User: Which surface of the target does this antibody Fv cover? The target is a HalOD1 output domain-containing protein from Halorientalis, possibly just one domain of it.

Target: MNTIKERQRPVQPTDAVVRAVASVRDVDPVDLNRPLFMAVDPDALDRLFESRADGLSVTFRYHGHDVEVRSDLTVVVDGTAVEPER

Starting design: VH: QVQLVQSGAEVKKPGASVKVSCKASGYTFTDYLINWVRQATGQGLEWMGGMFAGDGYAGYAQKFQGRVTMTTNTAISTAYMELSSLRSEDTAVYYCVRTNFLYEGGYYSGYFGPWGQGTLVTVSS VL: QSVLTQPPSASGTPGQRVTISCSGSSSKTVLYGVSWYQQLPGTAPKLLIYSNNKRPSGVPDRFSGSKSGTSASLAIGGLQSEDEADYYCAALDDYKRPYFVFGGGTRLTVL

Predicted starting complex, target first:
């Protein structure tokens, strides 16, 4: 397991979701053992948010949680907005 | 330490079925995919299918659709693979193996380990 | 569904560098990280490389991996007699499902 943070790309919806759920579960994102593709097409999710800045919200279940991604990339897990892991 | 221990060797006749078990220890069984991979003598590795232990979701290689069933008993951390309508060409060592997933740079990647010790299934008349 | 193609054999002499290729049948096959396995006779496979180019603890740094498009390579530098083995690549076939494929395997002979 690698605990040292590497340089990150700009935040995308898929990154925001994975980090939010990892934070709620108190693990590093690289240690999540249930890939996002089992819940939603991650490329489709990222593309959906590329050209839309307002009003968009996507909900799905992931890793046993209810997840909502809002247009500002705020992620709500089980009804509570979650600060992304830093 | 993570361990996968498989049931013993089996000898079967053509047309029969075989069910191989794989008992996991040293990790949270329901958080990982368990795969079955076989290898005939002198041949390559062949992925047969995999299953998330916790929710029962399974994916099978097209070659084995209709003949293979993968199940789990989460109370005893054990996975099972059943292969029916056996043929002589099903003679192989059957491995169970855990998938490890990583999320990096916007992509999931997966790799195998640890492996079970293998179970020889011999199909002969 | 997808096929990973490896040369059936490779060879080298001690101290040389050998590469083993792994090619996918479509541009999507290698998207989710290639892993490489060494199999010595009579044993289960052993992980050498994951995520295209990462080494787990305990694997010597003379083993390295790379990826370009639908193609991946395992390189073995400073070849040793104990490197004589079968080598397999594997990857996720479809990111929507937990489907994996193995390459056909490469038998490496150390001359």
């Amino acid at each position: 397991m690698n605990t040292i943070k590497e340089r990150q790309r700009p935040v995308q919806p898929t990154d925001a979701v994975v980090r939010a759920v990892a934070s709620v579960r108190d693990v590093d994102p690289v240690d999540l053992n249930r890939p996002l593709f089992m819940a939603v097409d991650p490329d489709a999710l990222d593309r959906l948010f590329e050209s839309r800045a307002d009003g968009l919200s996507v909900t799905f279940r992931y890793h046993g949680h209810d997840v909502e991604v809002r247009s500002d990339l705020t992620v709500v897990v089980d009804g509570t907005a979650v600060e992304p892991e830093r | 330490q993570v361990q996968l221990v498989q049931s013993g060797a089996e000898v079967k006749k053509p047309g029969a079925s075989v069910k191989v078990s794989c008992k996991a220890s040293g990790y949270t069984f329901t958080d990982y995919l368990i795969n079955w991979v076989r290898q005939a003598t002198g041949q390559g590795l062949e992925w047969m299918g995999g299953m998330f232990a916790g929710d029962g979701y399974a994916g099978y290689a097209q070659k084995f659709q209709g003949r293979v069933t993968m199940t789990t008993n989460t109370a005893i951390s054990t996975a099972y693979m059943e292969l029916s309508s056996l043929r002589s060409e099903d003679t192989a060592v059957y491995y169970c193996v855990r998938t490890n997933f990583l999320y990096e740079g916007g992509y999931y990647s997966g790799y195998f380990g640890p492996w079970g010790q293998g179970t020889l299934v011999t199909v002969s008349s | 569904q997808s096929v990973l193609t490896q040369p059936p054999s490779a060879s080298g002499t001690p101290g040389q560098r050998v590469t083993i290729s792994c090619s996918g049948s479509s541009s999507k096959t290698v998207l989710y990280g290639v892993s490489w396995y060494q199999q010595l006779p009579g044993t289960a496979p052993k992980l050498l490389i994951y995520s295209n180019n990462k080494r787990p603890s305990g694997v010597p740094d003379r083993f390295s991996g790379s990826k370009s498009g639908t193609s991946a390579s395992l390189a073995i530098g400073g070849l040793q007699s104990e490197d004589e083995a079968d080598y397999y690549c594997a990857a996720l076939d479809d990111y929507k499902r937990p489907y994996f494929v193995f390459g056909g395997g490469t038998r490496l002979t150390v001359l």

Advisor: The site in question spans loop segments, parts of helices and a little strand, and mixes hydrophobic side chains with charged ones. The starting design itself has no reliable placement on the target. Every structure and outcome here is a computed prediction, not an experimental measurement. Residues are numbered sequentially along each chain, not by an antibody scheme.

User: Is the design with heavy-chain Asp31Pro and Tyr57Asn plus light-chain Tyr95Phe worse at binding than its parent sequence, the starting design?

Advisor: Yes, it is predicted to be worse. The swaps remove a charge from CDR-H1, a ring from CDR-H2 and a hydroxyl from CDR-L3. Neither design can be placed reliably, so contacts cannot explain the decline. The parent sequence stays.

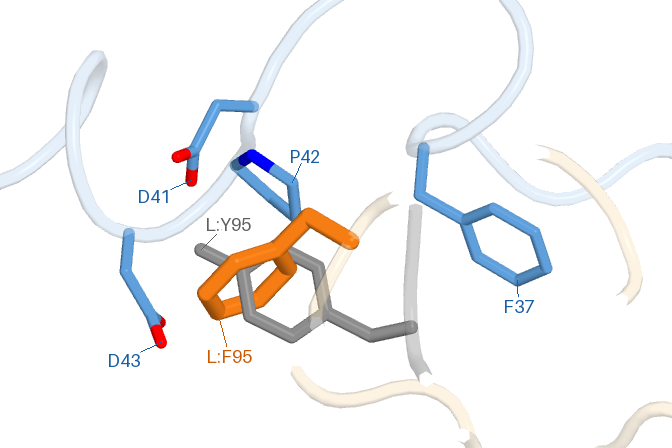
Light-chain Tyr95Phe is shown near target Phe37, Asp41 and Asp43, with the old side chain gray, the new one orange and target residues blue. Throughout, dashed lines are the polar contacts of just the one model drawn; a bond that most other predictions lack is treated as absent in the text.

User: Is complex formation favoured or disfavoured by heavy-chain Leu102Asn and Ser109Gly with light-chain Lys96Phe?

Advisor: Disfavoured, in the prediction. CDR-H3 loses a hydrophobic side chain and gains a flexible glycine, while CDR-L3 trades a charge for a ring. There is still no trustworthy complex to show which change matters, and all are dropped.

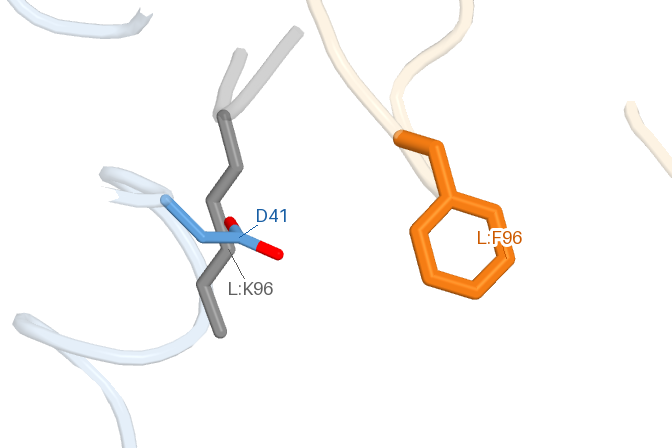
Light-chain Lys96Phe appears beside target Asp41, with the old binder laid onto the new pose.

User: Real talk, are heavy-chain Phe101Trp and Tyr108Trp with light-chain Lys96Arg bad news for binding?

Advisor: No, good news: predicted binding rises, and this becomes the parent sequence. The antibody now takes a defined position. In CDR-H3, Trp101 rests against target Asn33, Pro35 and Phe37, and Trp108 against target Val18, Arg34, Pro35 and Phe37. Light-chain Arg96 makes no consistent contact. The broad indole rings plausibly cover this largely hydrophobic patch better than the smaller rings, though this design cannot separate the three swaps.

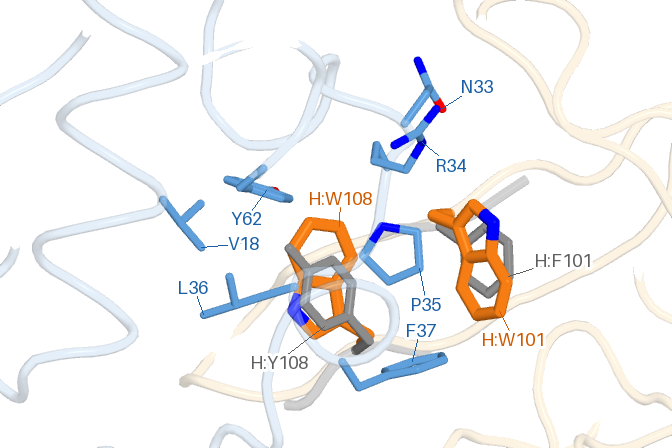
Heavy-chain Tyr108Trp and Phe101Trp are shown with target Val18, Asn33, Arg34, Pro35 and Phe37.

User: Does light-chain Pro98Gly undermine what the parent sequence already does well?

Advisor: No, it is predicted to keep pace. Proline only grazes target Met38, and glycine does the same, suggesting that the rigid ring adds little at this CDR-L3 position. With no gain, proline stays.

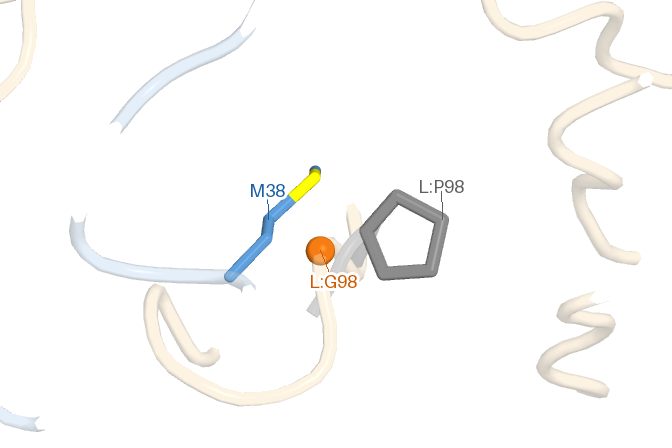
Light-chain Pro98Gly is shown beside target Met38.

User: Is the design with heavy-chain Asp31Val and Trp108Asp plus light-chain Pro98Ile a worse binder than the parent sequence?

Advisor: Yes, it is modelled as worse and is set aside. In the parent sequence, heavy-chain Asp31 and light-chain Pro98 merely brush target Asn33 and Met38 respectively, whereas heavy-chain Trp108 lies across the patch around target Pro35 and Phe37. A small, charged aspartate would cover that patch poorly and is the likeliest culprit, but the new design has no dependable placement to confirm it.

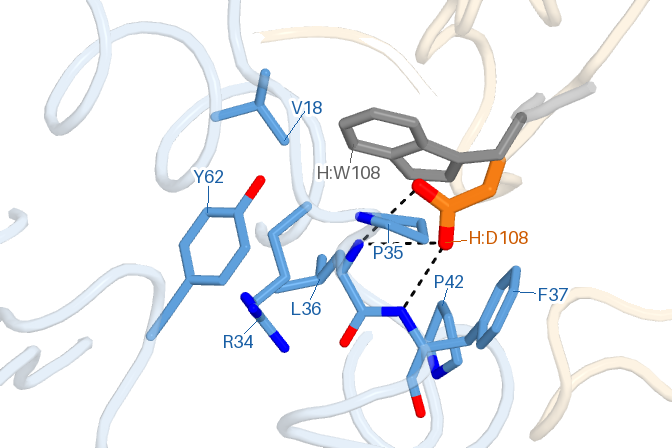
Heavy-chain Trp108Asp appears among target Val18, Arg34, Pro35 and Phe37.

User: Do heavy-chain Phe52Asp and Trp101Lys with light-chain Arg97Pro favour or disfavour the complex?

Advisor: They strongly disfavour it in the prediction, so the parent sequence stands. All three original residues touch the target: heavy-chain Phe52 meets its Arg34 and Met38, heavy-chain Trp101 its Asn33, Pro35 and Phe37, and light-chain Arg97 its Phe37. After the swaps, no clear arrangement emerges. Charges in place of rings probably spoil the packing, and proline may also distort CDR-L3.

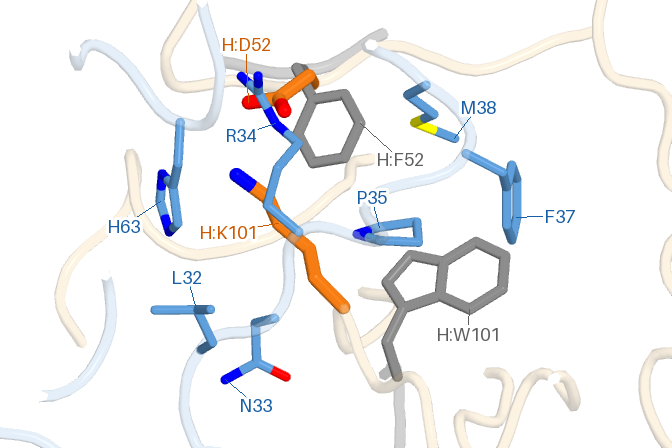
Heavy-chain Trp101Lys and Phe52Asp are laid onto the earlier design's pose near target Asn33, Arg34, Pro35, Phe37 and Met38.

User: Are heavy-chain Asp31Asn, Asp55Val and Tyr103Lys bad news?

Advisor: Yes, predicted binding suffers, and none is kept. Heavy-chain Asp31 hardly reaches the target, but heavy-chain Asp55 forms a salt bridge with target Arg34, which valine cannot do. Heavy-chain Tyr103 hydrogen-bonds to target Asp15 and leans on target Val18 and Pro29. Losing either the acid or the ring could matter, although the new design's position is too uncertain to tell.

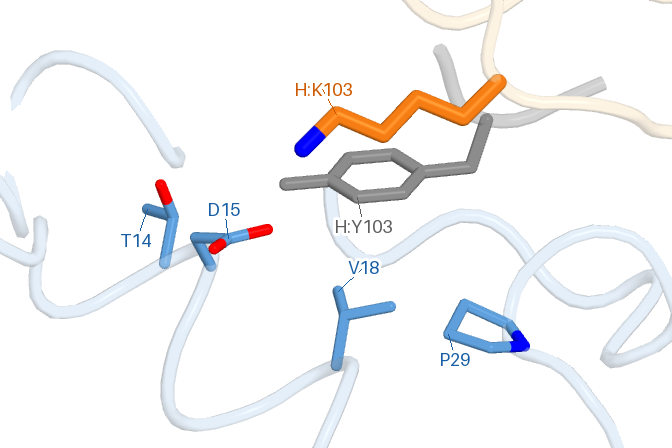
Heavy-chain Tyr103Lys is laid onto the earlier design's pose near target Asp15, Val18 and Pro29.

User: Do heavy-chain Tyr32Gln and Phe52Glu undermine the parent sequence?

Advisor: Yes, they are predicted to undermine it badly, and both are discarded. Heavy-chain Tyr32 sits against target Asn33 and hydrogen-bonds to it, while heavy-chain Phe52 lies along target Arg34 and Met38. With both replaced, the complex is no longer well defined. Glutamate might seem a good partner for arginine, but a flat ring may better suit a spot shared with methionine.

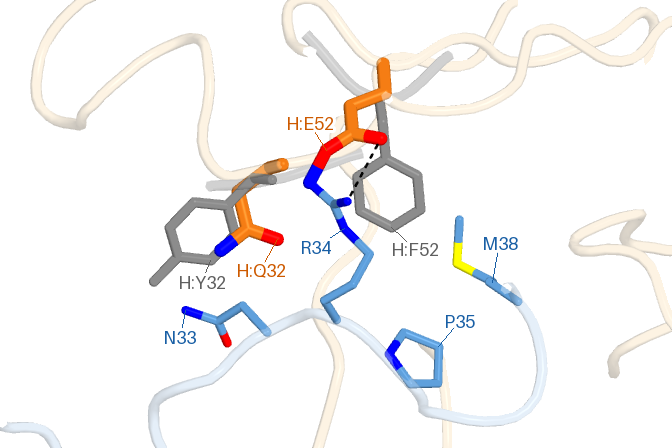
Heavy-chain Phe52Glu and Tyr32Gln are shown with target Asn33, Arg34, Pro35 and Met38.

User: Is the design with heavy-chain Asp31Glu and Tyr103Leu plus light-chain Leu92Met worse at binding?

Advisor: No, it is computed to be about equivalent. Heavy-chain Leu103 keeps the contact with target Val18 but gives up those with target Asp15 and Pro29, and heavy-chain Trp108 loses touch with that valine. In exchange, heavy-chain Glu31 forms a salt bridge with target Arg25, and light-chain Met92 reaches target Phe37, where leucine has no consistent contact. Gains and losses may cancel. The parent sequence is unchanged.

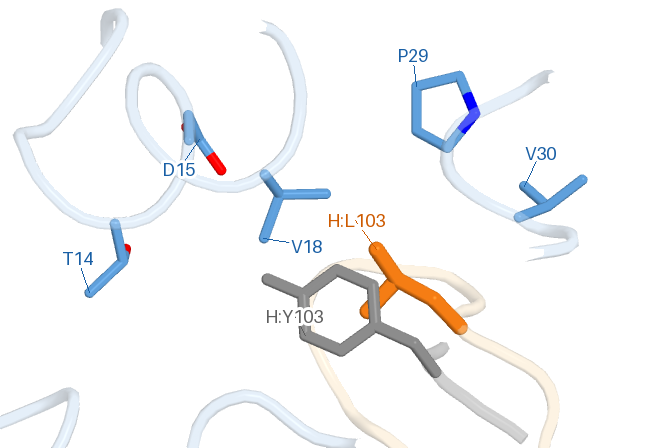
Heavy-chain Tyr103Leu appears near target Asp15, Val18, Pro29 and Val30.

User: Is complex formation favoured or disfavoured by heavy-chain Asp31Ile and Tyr103Phe with light-chain Arg97Met?

Advisor: Heavily disfavoured, as modelled, so the swaps are dropped. Phenylalanine lacks the hydroxyl for bonding to target Asp15, methionine replaces the arginine lying against target Phe37, and isoleucine puts a hydrophobic group near polar target Asn33. No reliable placement remains. Since the design with heavy-chain Leu103 holds level without that hydroxyl, its loss alone may not explain so large a fall.

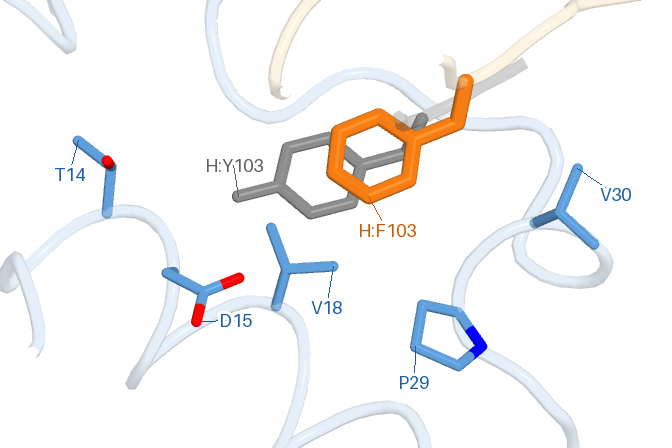
Heavy-chain Tyr103Phe is shown with target Asp15, Val18, Pro29 and Val30.

User: Frankly, is heavy-chain Trp101Met bad news for binding?

Advisor: Yes, binding is expected to suffer, so tryptophan stays. Its indole spans target Asn33, Pro35 and Phe37, whereas methionine leaves the antibody without a settled position. This lone swap suggests that being hydrophobic is not enough here, and that a broad, rigid face matters.

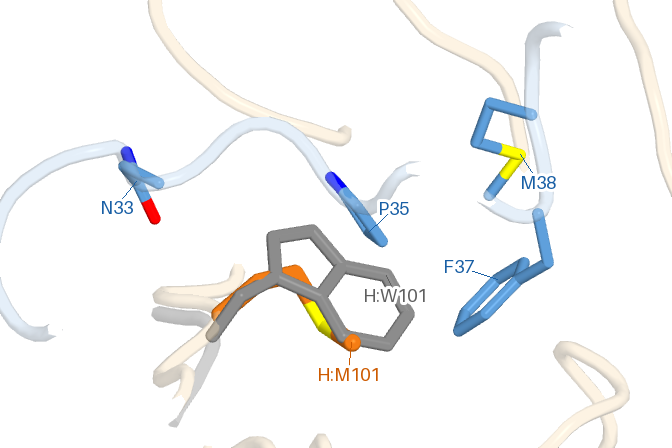
Heavy-chain Trp101Met appears beside target Asn33, Pro35, Phe37 and Met38.

User: Does light-chain Tyr32Arg undermine what the parent sequence does well?

Advisor: No, it keeps pace in the prediction. Neither side chain at this CDR-L1 position consistently touches the target, which probably explains why such different chemistry is tolerated. The swap is not carried forward.

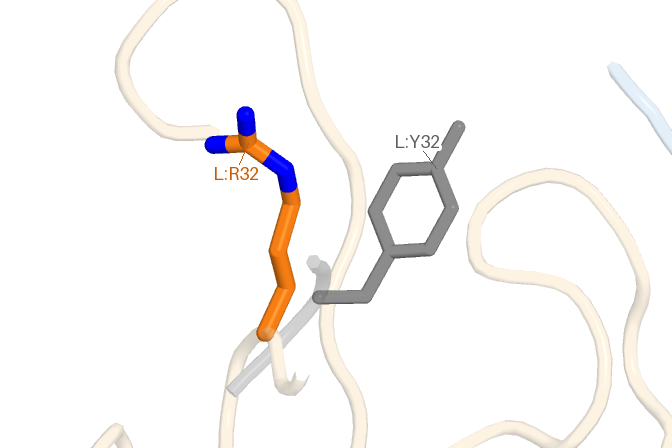
Light-chain Tyr32Arg is shown with the old binder laid onto the new pose and no target residue close enough to draw.

User: Is the design with heavy-chain Asp55Ile and light-chain Arg97Gln worse at binding than the parent sequence?

Advisor: Yes, it is predicted to be far worse and is set aside. Isoleucine cannot keep the salt bridge to target Arg34, and glutamine offers a shorter side chain than arginine to lay against target Phe37. The antibody's placement becomes uncertain, and either swap or both could be responsible.

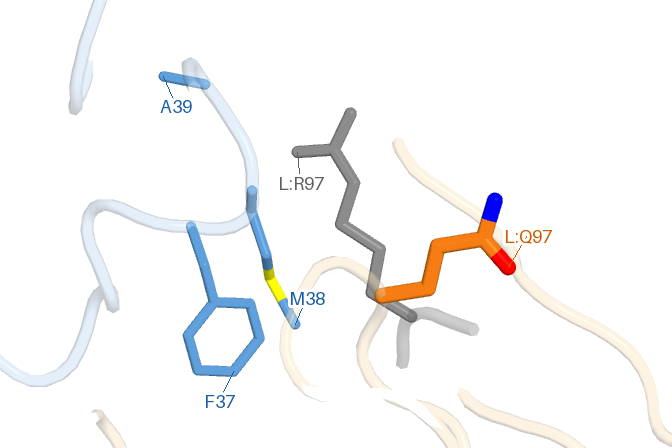
Light-chain Arg97Gln is laid onto the earlier design's pose near target Phe37, Met38 and Ala39.

User: Is the complex favoured or disfavoured by heavy-chain Trp108Tyr?

Advisor: Disfavoured, by prediction, so tryptophan remains. Restoring the starting tyrosine turns a defined fit against target Val18, Arg34, Pro35 and Phe37 into an uncertain one. This isolates heavy-chain Trp108 as a contributor to the parent sequence's advantage, probably because its larger ring spans more of the patch.

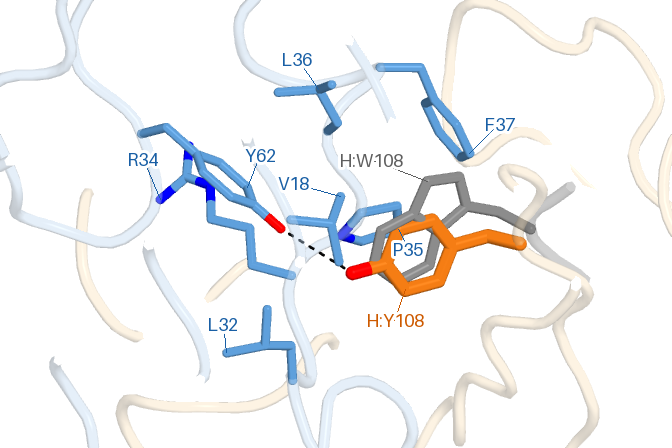
Heavy-chain Trp108Tyr is shown among target Val18, Leu32, Arg34, Pro35 and Phe37.

User: Are heavy-chain Tyr32Gln and Trp101Leu with light-chain Tyr32Phe bad news?

Advisor: Yes, modelled binding suffers greatly, and the parent sequence stands. Both heavy-chain swaps remove rings that meet target Asn33, and the tryptophan also covers target Pro35 and Phe37. The new complex is poorly defined. The light-chain swap is the least likely cause, since that position has no regular contact and tolerates arginine.

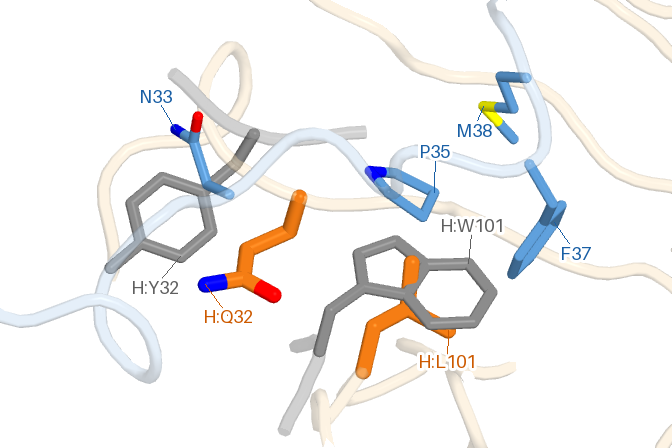
Heavy-chain Trp101Leu and Tyr32Gln appear with target Asn33, Pro35, Phe37 and Met38.

User: Does heavy-chain Gly106Tyr undermine the parent sequence?

Advisor: No, it is predicted to build on it, and this design becomes the parent sequence. Neither glycine nor tyrosine holds a lasting contact with the target, so contacts do not explain the gain. Replacing a flexible glycine might steady CDR-H3, but that is conjecture.

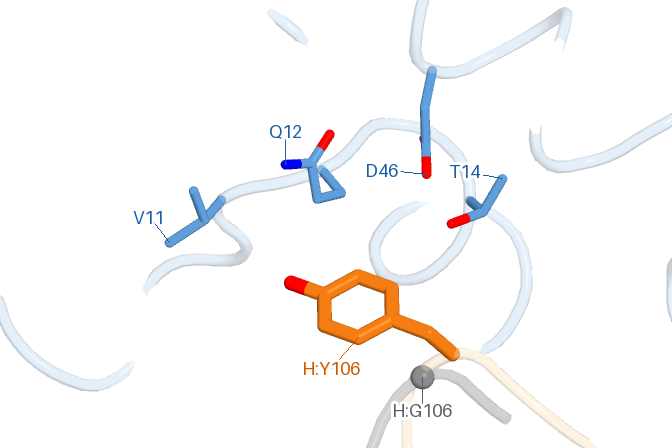
Heavy-chain Gly106Tyr is shown with target Val11, Gln12, Thr14 and Asp46.

User: Is the design with heavy-chain Phe52Tyr and Leu102Lys worse at binding than that parent sequence?

Advisor: No, it is predicted to be better, and both swaps are carried forward. Heavy-chain Phe52 at this stage meets only target Arg34, while tyrosine also reaches target Met38. Heavy-chain Leu102 just skims target Val30, whereas lysine lies against it and forms a salt bridge with target Asp31. Heavy-chain Tyr103 gains contact with that valine too. Lysine's hydrocarbon stem and charged tip seem suited to a valine beside an acid, though neither swap can take sole credit.

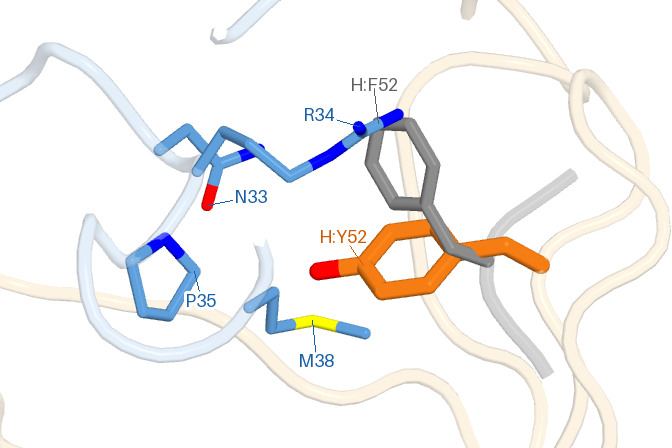
Heavy-chain Phe52Tyr appears beside target Asn33, Arg34, Pro35 and Met38.

User: Is complex formation favoured or disfavoured by heavy-chain Trp101Gln and Tyr103Leu with light-chain Arg96His?

Advisor: Strongly disfavoured in the prediction, so none is kept. In the current parent sequence, heavy-chain Trp101 adds a backbone hydrogen bond with target Asn33 to its packing. Heavy-chain Tyr103 hydrogen-bonds to target Asp15 and covers target Val18, Pro29 and Val30. Light-chain Arg96 now forms salt bridges with target Asp41 and Asp43. Removing both rings and substituting a mostly neutral histidine plausibly weakens all three regions, and no dependable placement survives.

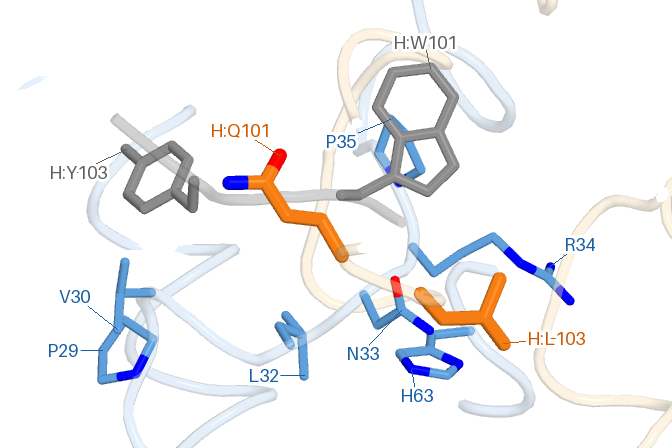
Heavy-chain Tyr103Leu and Trp101Gln are laid onto the earlier design's pose near target Pro29, Val30, Asn33 and Pro35.

User: Which design is best overall?

Advisor: The one carrying heavy-chain Phe52Tyr, Phe101Trp, Leu102Lys, Gly106Tyr and Tyr108Trp with light-chain Lys96Arg. It is predicted to be far better than the start, with moderate confidence in its interface.

Sequence: VH: QVQLVQSGAEVKKPGASVKVSCKASGYTFTDYLINWVRQATGQGLEWMGGMYAGDGYAGYAQKFQGRVTMTTNTAISTAYMELSSLRSEDTAVYYCVRTNWKYEGYYWSGYFGPWGQGTLVTVSS VL: QSVLTQPPSASGTPGQRVTISCSGSSSKTVLYGVSWYQQLPGTAPKLLIYSNNKRPSGVPDRFSGSKSGTSASLAIGGLQSEDEADYYCAALDDYRRPYFVFGGGTRLTVL

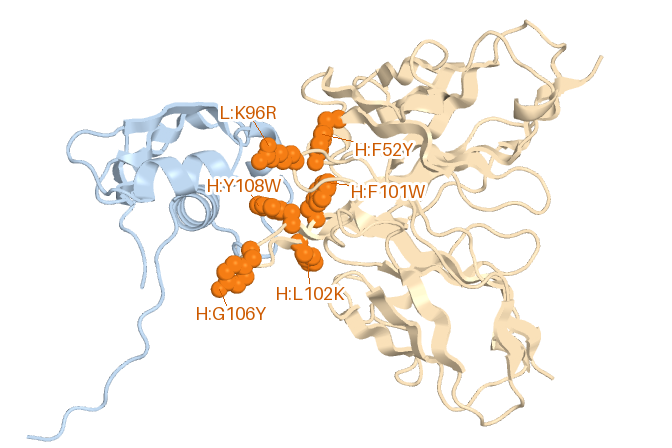
The whole final complex shows the target in pale blue, the binder in pale orange and the side chains that differ from the start as orange spheres.

User: So what does this target want from a binder?

Advisor: The predictions favour tryptophans at heavy-chain 101 and 108, spread over target Pro35 and Phe37, and single swaps support both. Around them, the best design uses tyrosines: heavy-chain 32 against target Asn33, heavy-chain 52 and 57 against target Met38, and heavy-chain 103 over target Val18, Pro29 and Val30, hydrogen-bonding to target Asp15 and, backbone to backbone, to target Val30. Light-chain Leu92 and Pro98 add cover on target Phe37 and Met38 respectively.

They also favour complementary charges around that core, although this evidence comes from combined swaps. Heavy-chain Asp55 pairs with target Arg34, heavy-chain Lys102 with target Asp31, and light-chain Arg96 with target Asp41 and Asp43, the latter also hydrogen-bonded by light-chain Tyr95. Tyrosine is preferred to glycine at heavy-chain 106 without an evident contact.

The predictions argue against smaller or charged side chains in place of either tryptophan. Designs with an acid at heavy-chain 52, a hydrophobic residue at heavy-chain 55 or a replacement for light-chain Arg97 also fare poorly, always alongside other swaps. Light-chain 32 and 98 appear more forgiving.